Client: The target is the protein yippee-like At3g55890 from Camellia sinensis: MWDGREMLYPDTLMVTFNQTTAAHFFLCCQCSTLLVLVKDLMHLIPDIMINAGIFQNVVNVDVAGEAHYRAEDANVVTDVNCKGCRKLLGWKFVFVPVQTKEVQTGRFLLHLKKLLRWDINDEPVENA

The starting binder is a nanobody, numbered sequentially along its chain: QVQLVESGGGSVQAGGSLRLSCAASGRTFNLPVMAWFRQAPGKERENVAVIVRGNGLTYYAESVKGRFTISRDNAKNTVYLQMNSLKPEDTAVYYCAAVRVDDPGDPNSATETYWGQGTQVTVSS

A model of the two together, with the target as the first chain:
């Protein structure tokens, strides 16, 4: 049983969040699949070419297996795709040799333009 | 749960060669990434080389490219570092590292890095 997340259908590949009236989410911009809580955004990379967030506790994605691991600088990473529509969202840091407060092994880099922020008004928010 | 034991360190003159070994034991079935690090006196620990089990991907620090070769024997869960054309600047304690990835299909499965105790490499002029 995942912390703060429940599988509603044990034989499915999808996970939903326990929701409260204060909870906000990032969704896949293409299919609106729930991906991660706003509170699990650890760091923003404001570079105009990259424009990504570093996240923890990402769900409803497929993480490519070890046959597809690649290097990004010194880090070993692998592609992360939306489980709902297969859109490439970014990558998972499989190994970060020199960890920082922001970039750590096991975290995710997701491109913000591939995300929508959902709020209490039930209106999609532009990707950051 | 994973123990790493380095061997092969020692003293050698500049221009010489050494081969380091690191054997992993314990719960070793999910070690897709192994690596070598080093720490010279008064310096921070630095990554030297990384190897990935699944596709054999390797990475090298710029300071060792062309001189060092990382390899692994997946059946023995052992990683090697062949060090050629050694320089006094390569003098350091060399550490083996292994990354365990539990349930690689689970996006939030635990990952944990294990470290060996280190082996000294000394390169004299």
């Amino acid at each position: 049983m995942w912390d703060g997340r429940e599988m509603l259908y044990p034989d499915t590949l999808m996970v939903t969040f326990n929701q409260t009236t204060a909870a906000h989410f990032f969704l896949c911009c293409q299919c609106s699949t729930l991906l991660v809580l706003v509170k699990d955004l650890m760091h923003l990379i404001p570079d105009i070419m990259i424009n990504a967030g570093i996240f923890q506790n990402v769900v409803n994605v497929d993480v490519a297996g070890e046959a597809h691991y690649r290097a990004e600088d010194a880090n070993v990473v692998t592609d992360v795709n939306c489980k709902g529509c297969r859109k490439l969202l970014g990558w998972k840091f499989v190994f970060v040799p020199v960890q920082t407060k922001e970039v750590q092994t096991g975290r995710f880099l997701l491109h913000l333009k591939k995300l929508l922020r959902w709020d209490i008004n039930d209106e999609p928010v532009e990707n950051a | 749960q994973v123990q790493l034991v380095e061997s092969g360190g020692g003293s050698v003159q500049a221009g010489g060669s050494l081969r380091l070994s690191c054997a992993a034991s314990g719960r070793t079935f999910n070690l897709p990434v192994m690596a070598w690090f080093r720490q010279a006196p008064g310096k921070e620990r630095e990554n030297v080389a990384v190897i990935v089990r699944g596709n054999g991907l390797t990475y090298y620090a710029e300071s060792v490219k062309g001189r060092f070769t990382i390899s692994r024997d997946n059946a023995k869960n052992t990683v090697y570092l062949q060090m050629n054309s050694l320089k006094p600047e390569d003098t350091a304690v060399y550490y083996c590292a292994a990354v365990r990835v539990d349930d690689p299909g689970d996006p939030n499965s635990a990952t944990e890095t294990y470290w060996g105790q280190g082996t000294q490499v000394t390169v004299s002029s």

Where does it sit?

Consultant: On a patch of target strands, including V76, K92, V94 and F95, and the loops around N57, E66 to Y69, P97 and T105. The binder's CDR1 and CDR2 meet the E66 to Y69 loop, its framework reaches F95 and P97, and CDR3 extends toward K92 and N57. All structures and binding effects here are inferred by computation, not observed. We compare each variant with the template, meaning the best design so far.

Client: What does S109G do in the binder's CDR3?

Consultant: It is predicted to be beneficial, so it enters the template. Serine and glycine both only graze the target's K92, so the contacts don't explain the gain. Glycine may let the loop settle more comfortably.

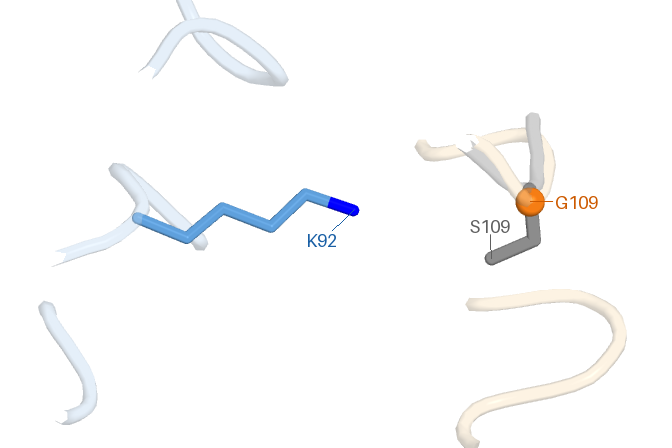
S109G near the target's K92, with the old side chain gray, the new one orange and target residues blue. In every panel, a dashed line is a polar contact in that particular model; the text goes by what most predictions agree on, which may be fewer bonds.

Client: And N108W, next door?

Consultant: That variant is predicted to bind worse. The binder's N108 rests against the target's N57 and hydrogen-bonds to the backbone of V58. Tryptophan gives up both and lies against V59 instead. Its large ring seems a poor replacement for a small amide that can pair with exposed backbone.

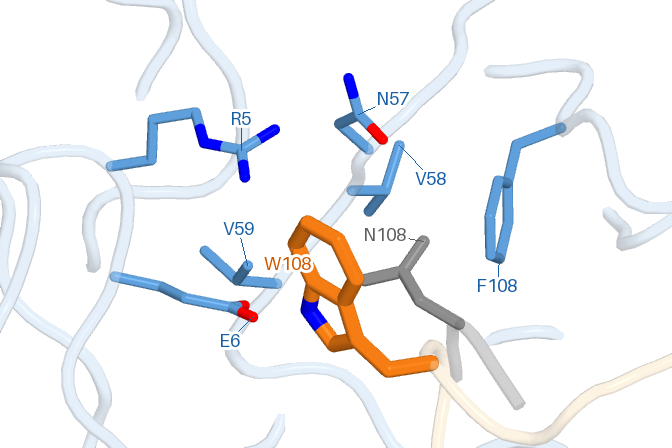
N108W with the target's N57, V58 and V59.

Client: What about G54K in CDR2?

Consultant: It is expected to reduce affinity. The glycine's backbone hydrogen-bonds to the target's E66. Lysine leans on E66 and A67 but loses that bond and forms no salt bridge, while the binder's V33 loses contact with the target's Y69. A side chain here may shift the loop.

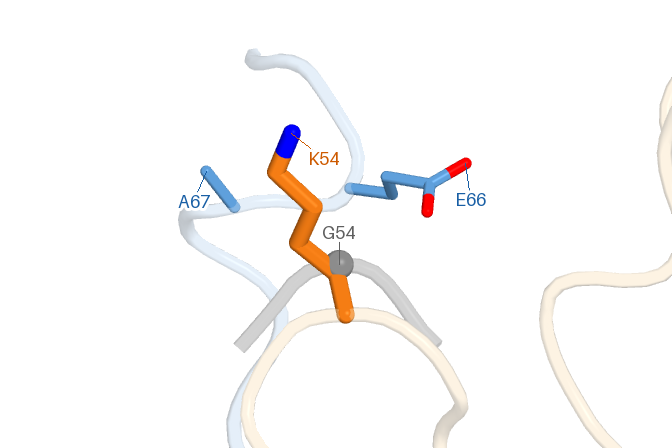
G54K beside the target's E66 and A67.

Client: How does V33I in CDR1 fare?

Consultant: It is predicted to stabilize the complex and is carried forward. Valine sits against the target's Y69, V76 and F95; isoleucine keeps these and also reaches V94. The extra carbon probably fills this hydrophobic patch better, although the binder's A35 loses its contact with F95.

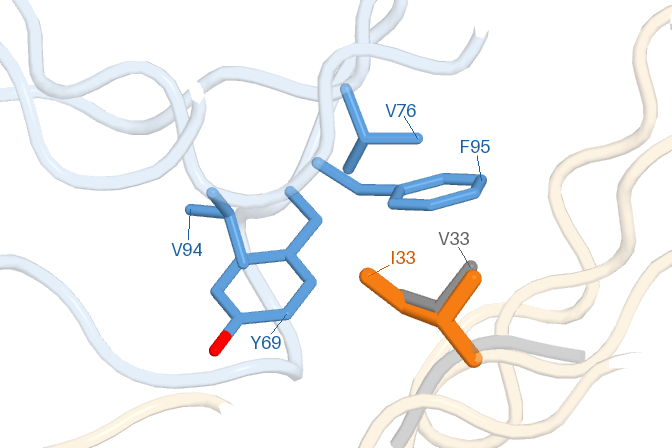
V33I among the target's Y69, V76, V94 and F95.

Client: Suppose we make N55F in CDR2.

Consultant: The prediction is deleterious. The asparagine hydrogen-bonds to the target backbone at A67 and Y69, which phenylalanine's side chain cannot do. The ring merely rests on A67, and the binder's L57 slips off the target's A71. This loop appears to need a polar partner.

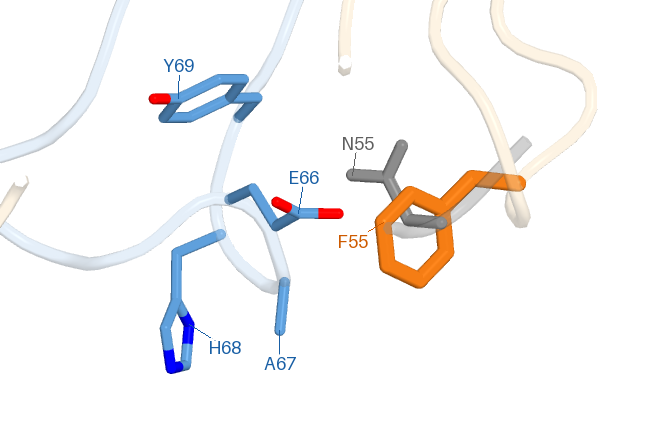
N55F along the target's E66, A67, H68 and Y69.

Client: What happens with V99T in CDR3?

Consultant: Binding is predicted to be worse. Valine presses against the target's F95, whereas threonine hardly reaches it. The two are similar in shape, so the likely cause is trading a methyl for a hydroxyl beside a nonpolar ring.

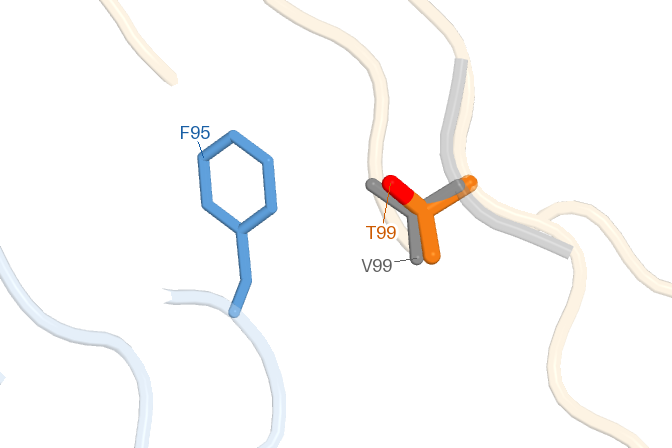
V99T next to the target's F95.

Client: And P32Y in CDR1?

Consultant: This substitution is predicted to destabilize the complex. Proline contacts the target's E66 and Y69, but tyrosine keeps only E66. Elsewhere, the binder's I33 loses V94, its V50 loses F95, and its R53 loses a salt bridge with E66. The bulkier, less constrained residue may change how both CDR1 and CDR2 are seated.

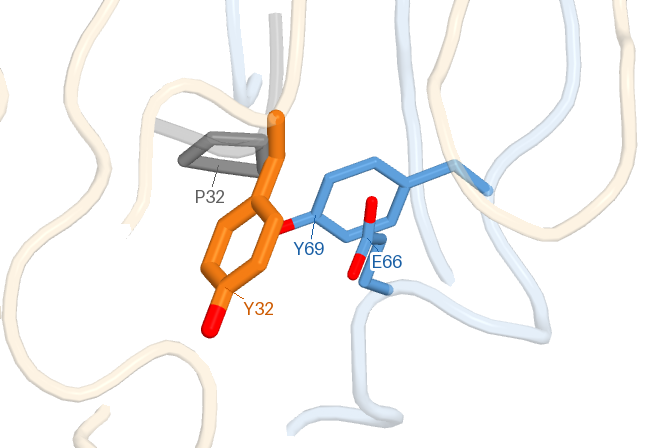
P32Y with the target's E66 and Y69.

Client: Back at position 33, what does I33N do?

Consultant: It is predicted to bind far worse. Isoleucine nestles among the target's Y69, V76, V94 and F95, while the asparagine variant cannot be placed reliably on the target, so its contacts are unknown. Taken with the valine result, this suggests the patch rewards nonpolar filling and tolerates an amide poorly.

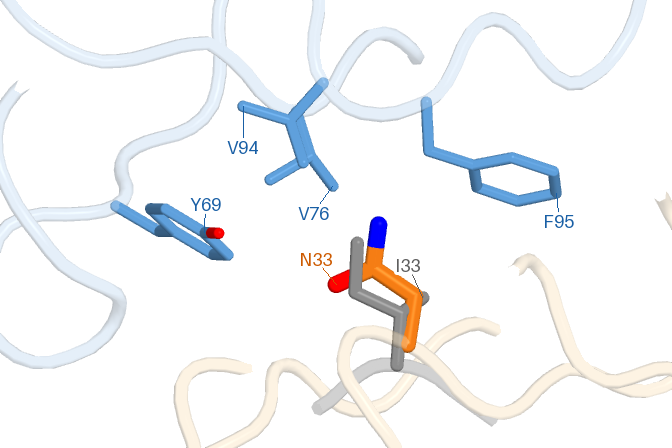
I33N, laid onto the earlier design's pose, with the target's Y69, V76, V94 and F95.

Client: What if G54N, V99Y and N108M come together?

Consultant: They are expected to reduce affinity sharply, and no trustworthy arrangement of the complex emerges. The original residues hydrogen-bond to the target's E66, contact F95 and hydrogen-bond to V58, respectively. All of those interactions are put at risk, but we cannot single out one substitution.

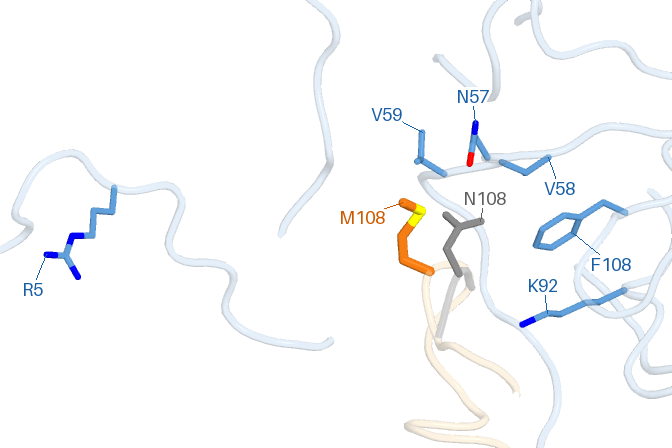
N108M near the target's N57, V58 and V59.

Client: How about G54M, P107I and N108R?

Consultant: That combination is predicted to be strongly deleterious, and its binding geometry is uncertain too. Besides altering positions 54 and 108, it replaces the binder's P107, which lies against the target's V61 and F108 and hydrogen-bonds to K92 through its backbone. Proline's rigidity may shape CDR3, though this variant doesn't isolate its role.

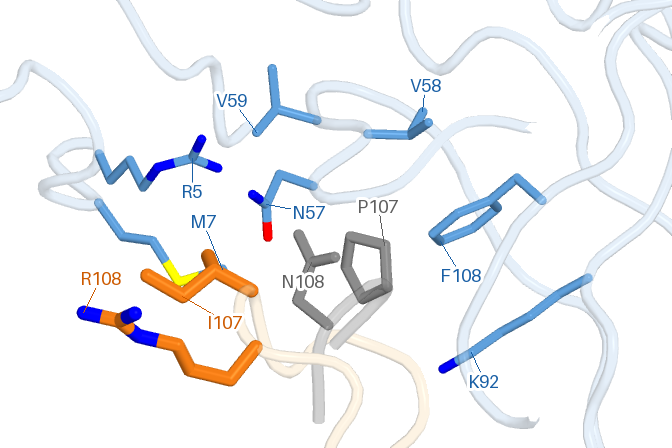
P107I and N108R, laid onto the earlier design's pose, with the target's N57, V58, K92 and F108.

Client: What is the outcome for T111I in CDR3?

Consultant: It is expected to enhance affinity, and the template takes it up. Threonine only brushes the target's T105, whereas isoleucine settles against it. A larger nonpolar side chain plausibly covers that surface better.

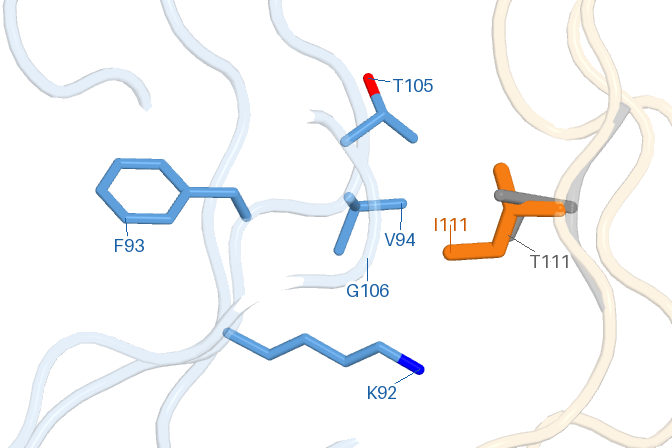
T111I with the target's K92, V94 and T105.

Client: And P104L, N108T and T113I, all in CDR3?

Consultant: Together they are predicted to destabilize the complex. L104 loses proline's faint contact with the target's V63. T108 gives up N57 and the V58 hydrogen bond, just skimming the target's R5. Meanwhile I113 turns a glancing contact with F95 into a firm one and adds T105, and the binder's I111 gains V94. The added packing apparently fails to offset the losses, though the individual effects cannot be separated.

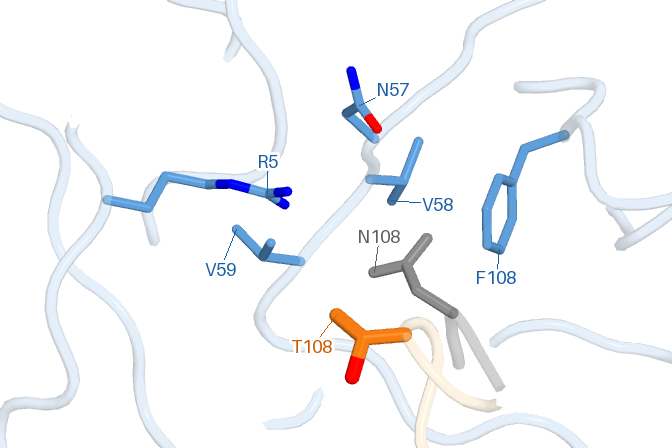
N108T with the target's R5, N57 and V58.

Client: What about N30G, I111T and T113I?

Consultant: This variant is predicted to bind worse. G30 in CDR1 loses asparagine's slight contact with the target's E66, and I113 again sits more firmly on F95. Threonine at 111 keeps the T105 contact this time, so the contacts explain little. Undoing the earlier isoleucine substitution may contribute, and T113I never appears alone, so its own effect is unknown.

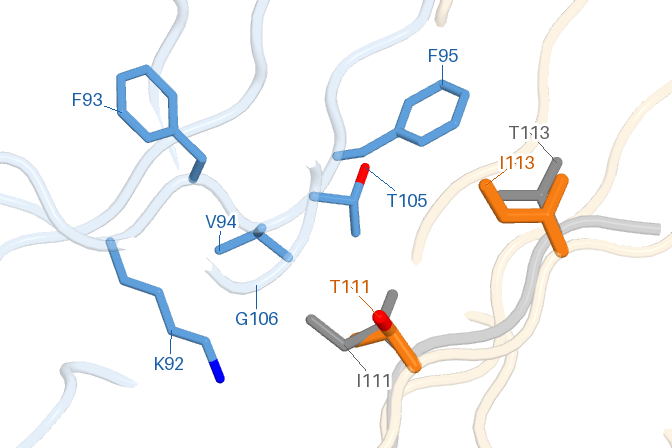
I111T and T113I with the target's V94, F95 and T105.

Client: How do L31I, Y59L and A110N do?

Consultant: The set is predicted to stabilize the complex, and all three join the template. In CDR2, position 59 trades tyrosine's contact with the target's A74 for leucine's with A71. Position 31 in CDR1 and position 110 in CDR3 have no lasting target contact before or after. Leucine may fit better, or the others may affect loop shape, so the credit belongs to the group.

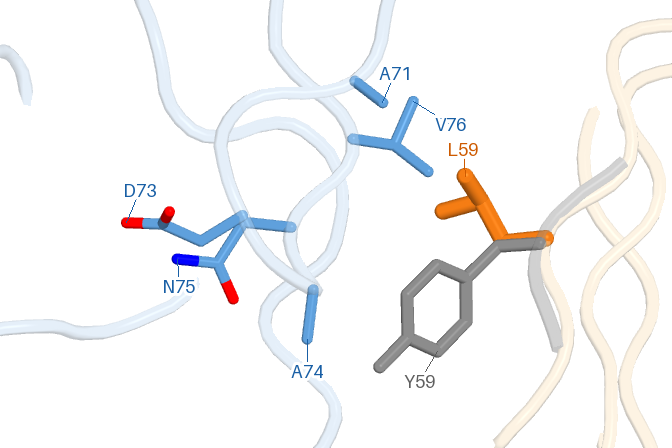
Y59L near the target's A71 and A74.

Client: And R53L in CDR2?

Consultant: It is predicted to be roughly neutral, so the template keeps arginine. The salt bridge with the target's E66 disappears, and leucine makes only marginal contact there. However, the binder's N55 gains a hydrogen bond to the backbone of E66. That may compensate, or the salt bridge may contribute little.

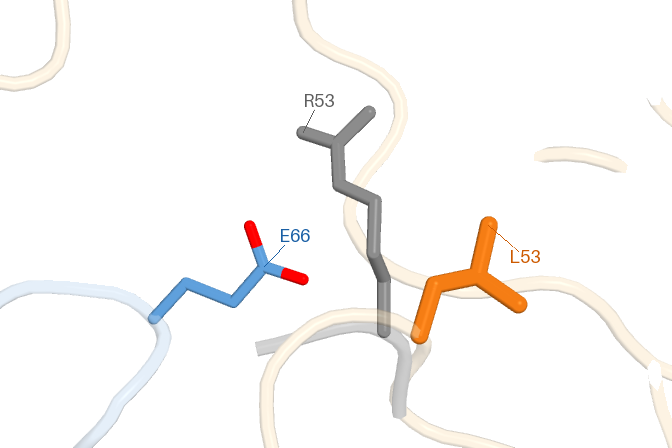
R53L beside the target's E66.

Client: Which design comes out best overall?

Consultant: The one carrying L31I, V33I, Y59L, S109G, A110N and T111I. It is predicted to bind far better than the start, with a confidently modelled interface. Its sequence is: QVQLVESGGGSVQAGGSLRLSCAASGRTFNIPIMAWFRQAPGKERENVAVIVRGNGLTLYAESVKGRFTISRDNAKNTVYLQMNSLKPEDTAVYYCAAVRVDDPGDPNGNIETYWGQGTQVTVSS

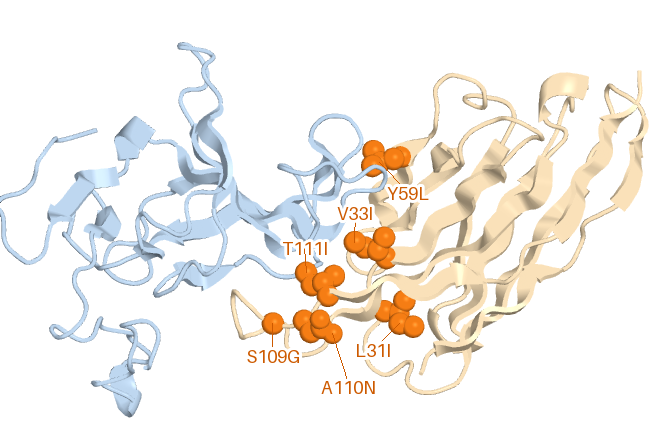
The whole final complex, with the target pale blue, the binder pale orange and side chains that differ from the start as orange spheres.

Client: So what does this target want from a binder?

Consultant: The predictions favor nonpolar side chains over the target's Y69, V76, V94 and F95. On the binder, that means isoleucine at 33 and valine at 99, with F37, V50 and V52 also covering the patch, and isoleucine at 111 against the target's T105.

Around that core, they favor asparagines at binder positions 55 and 108, which hydrogen-bond to the target's loop backbones, along with proline at 32 and glycine at 54 and 109. P107 and L59 also make contacts, but the evidence for them comes only from combined substitutions. The binder's R53 salt bridge looks dispensable.

They argue against polar residues at 33 or 99, aromatic rings at 32, 55 or 108, and lysine at 54. Extra packing looks most useful when the surrounding hydrogen bonds survive.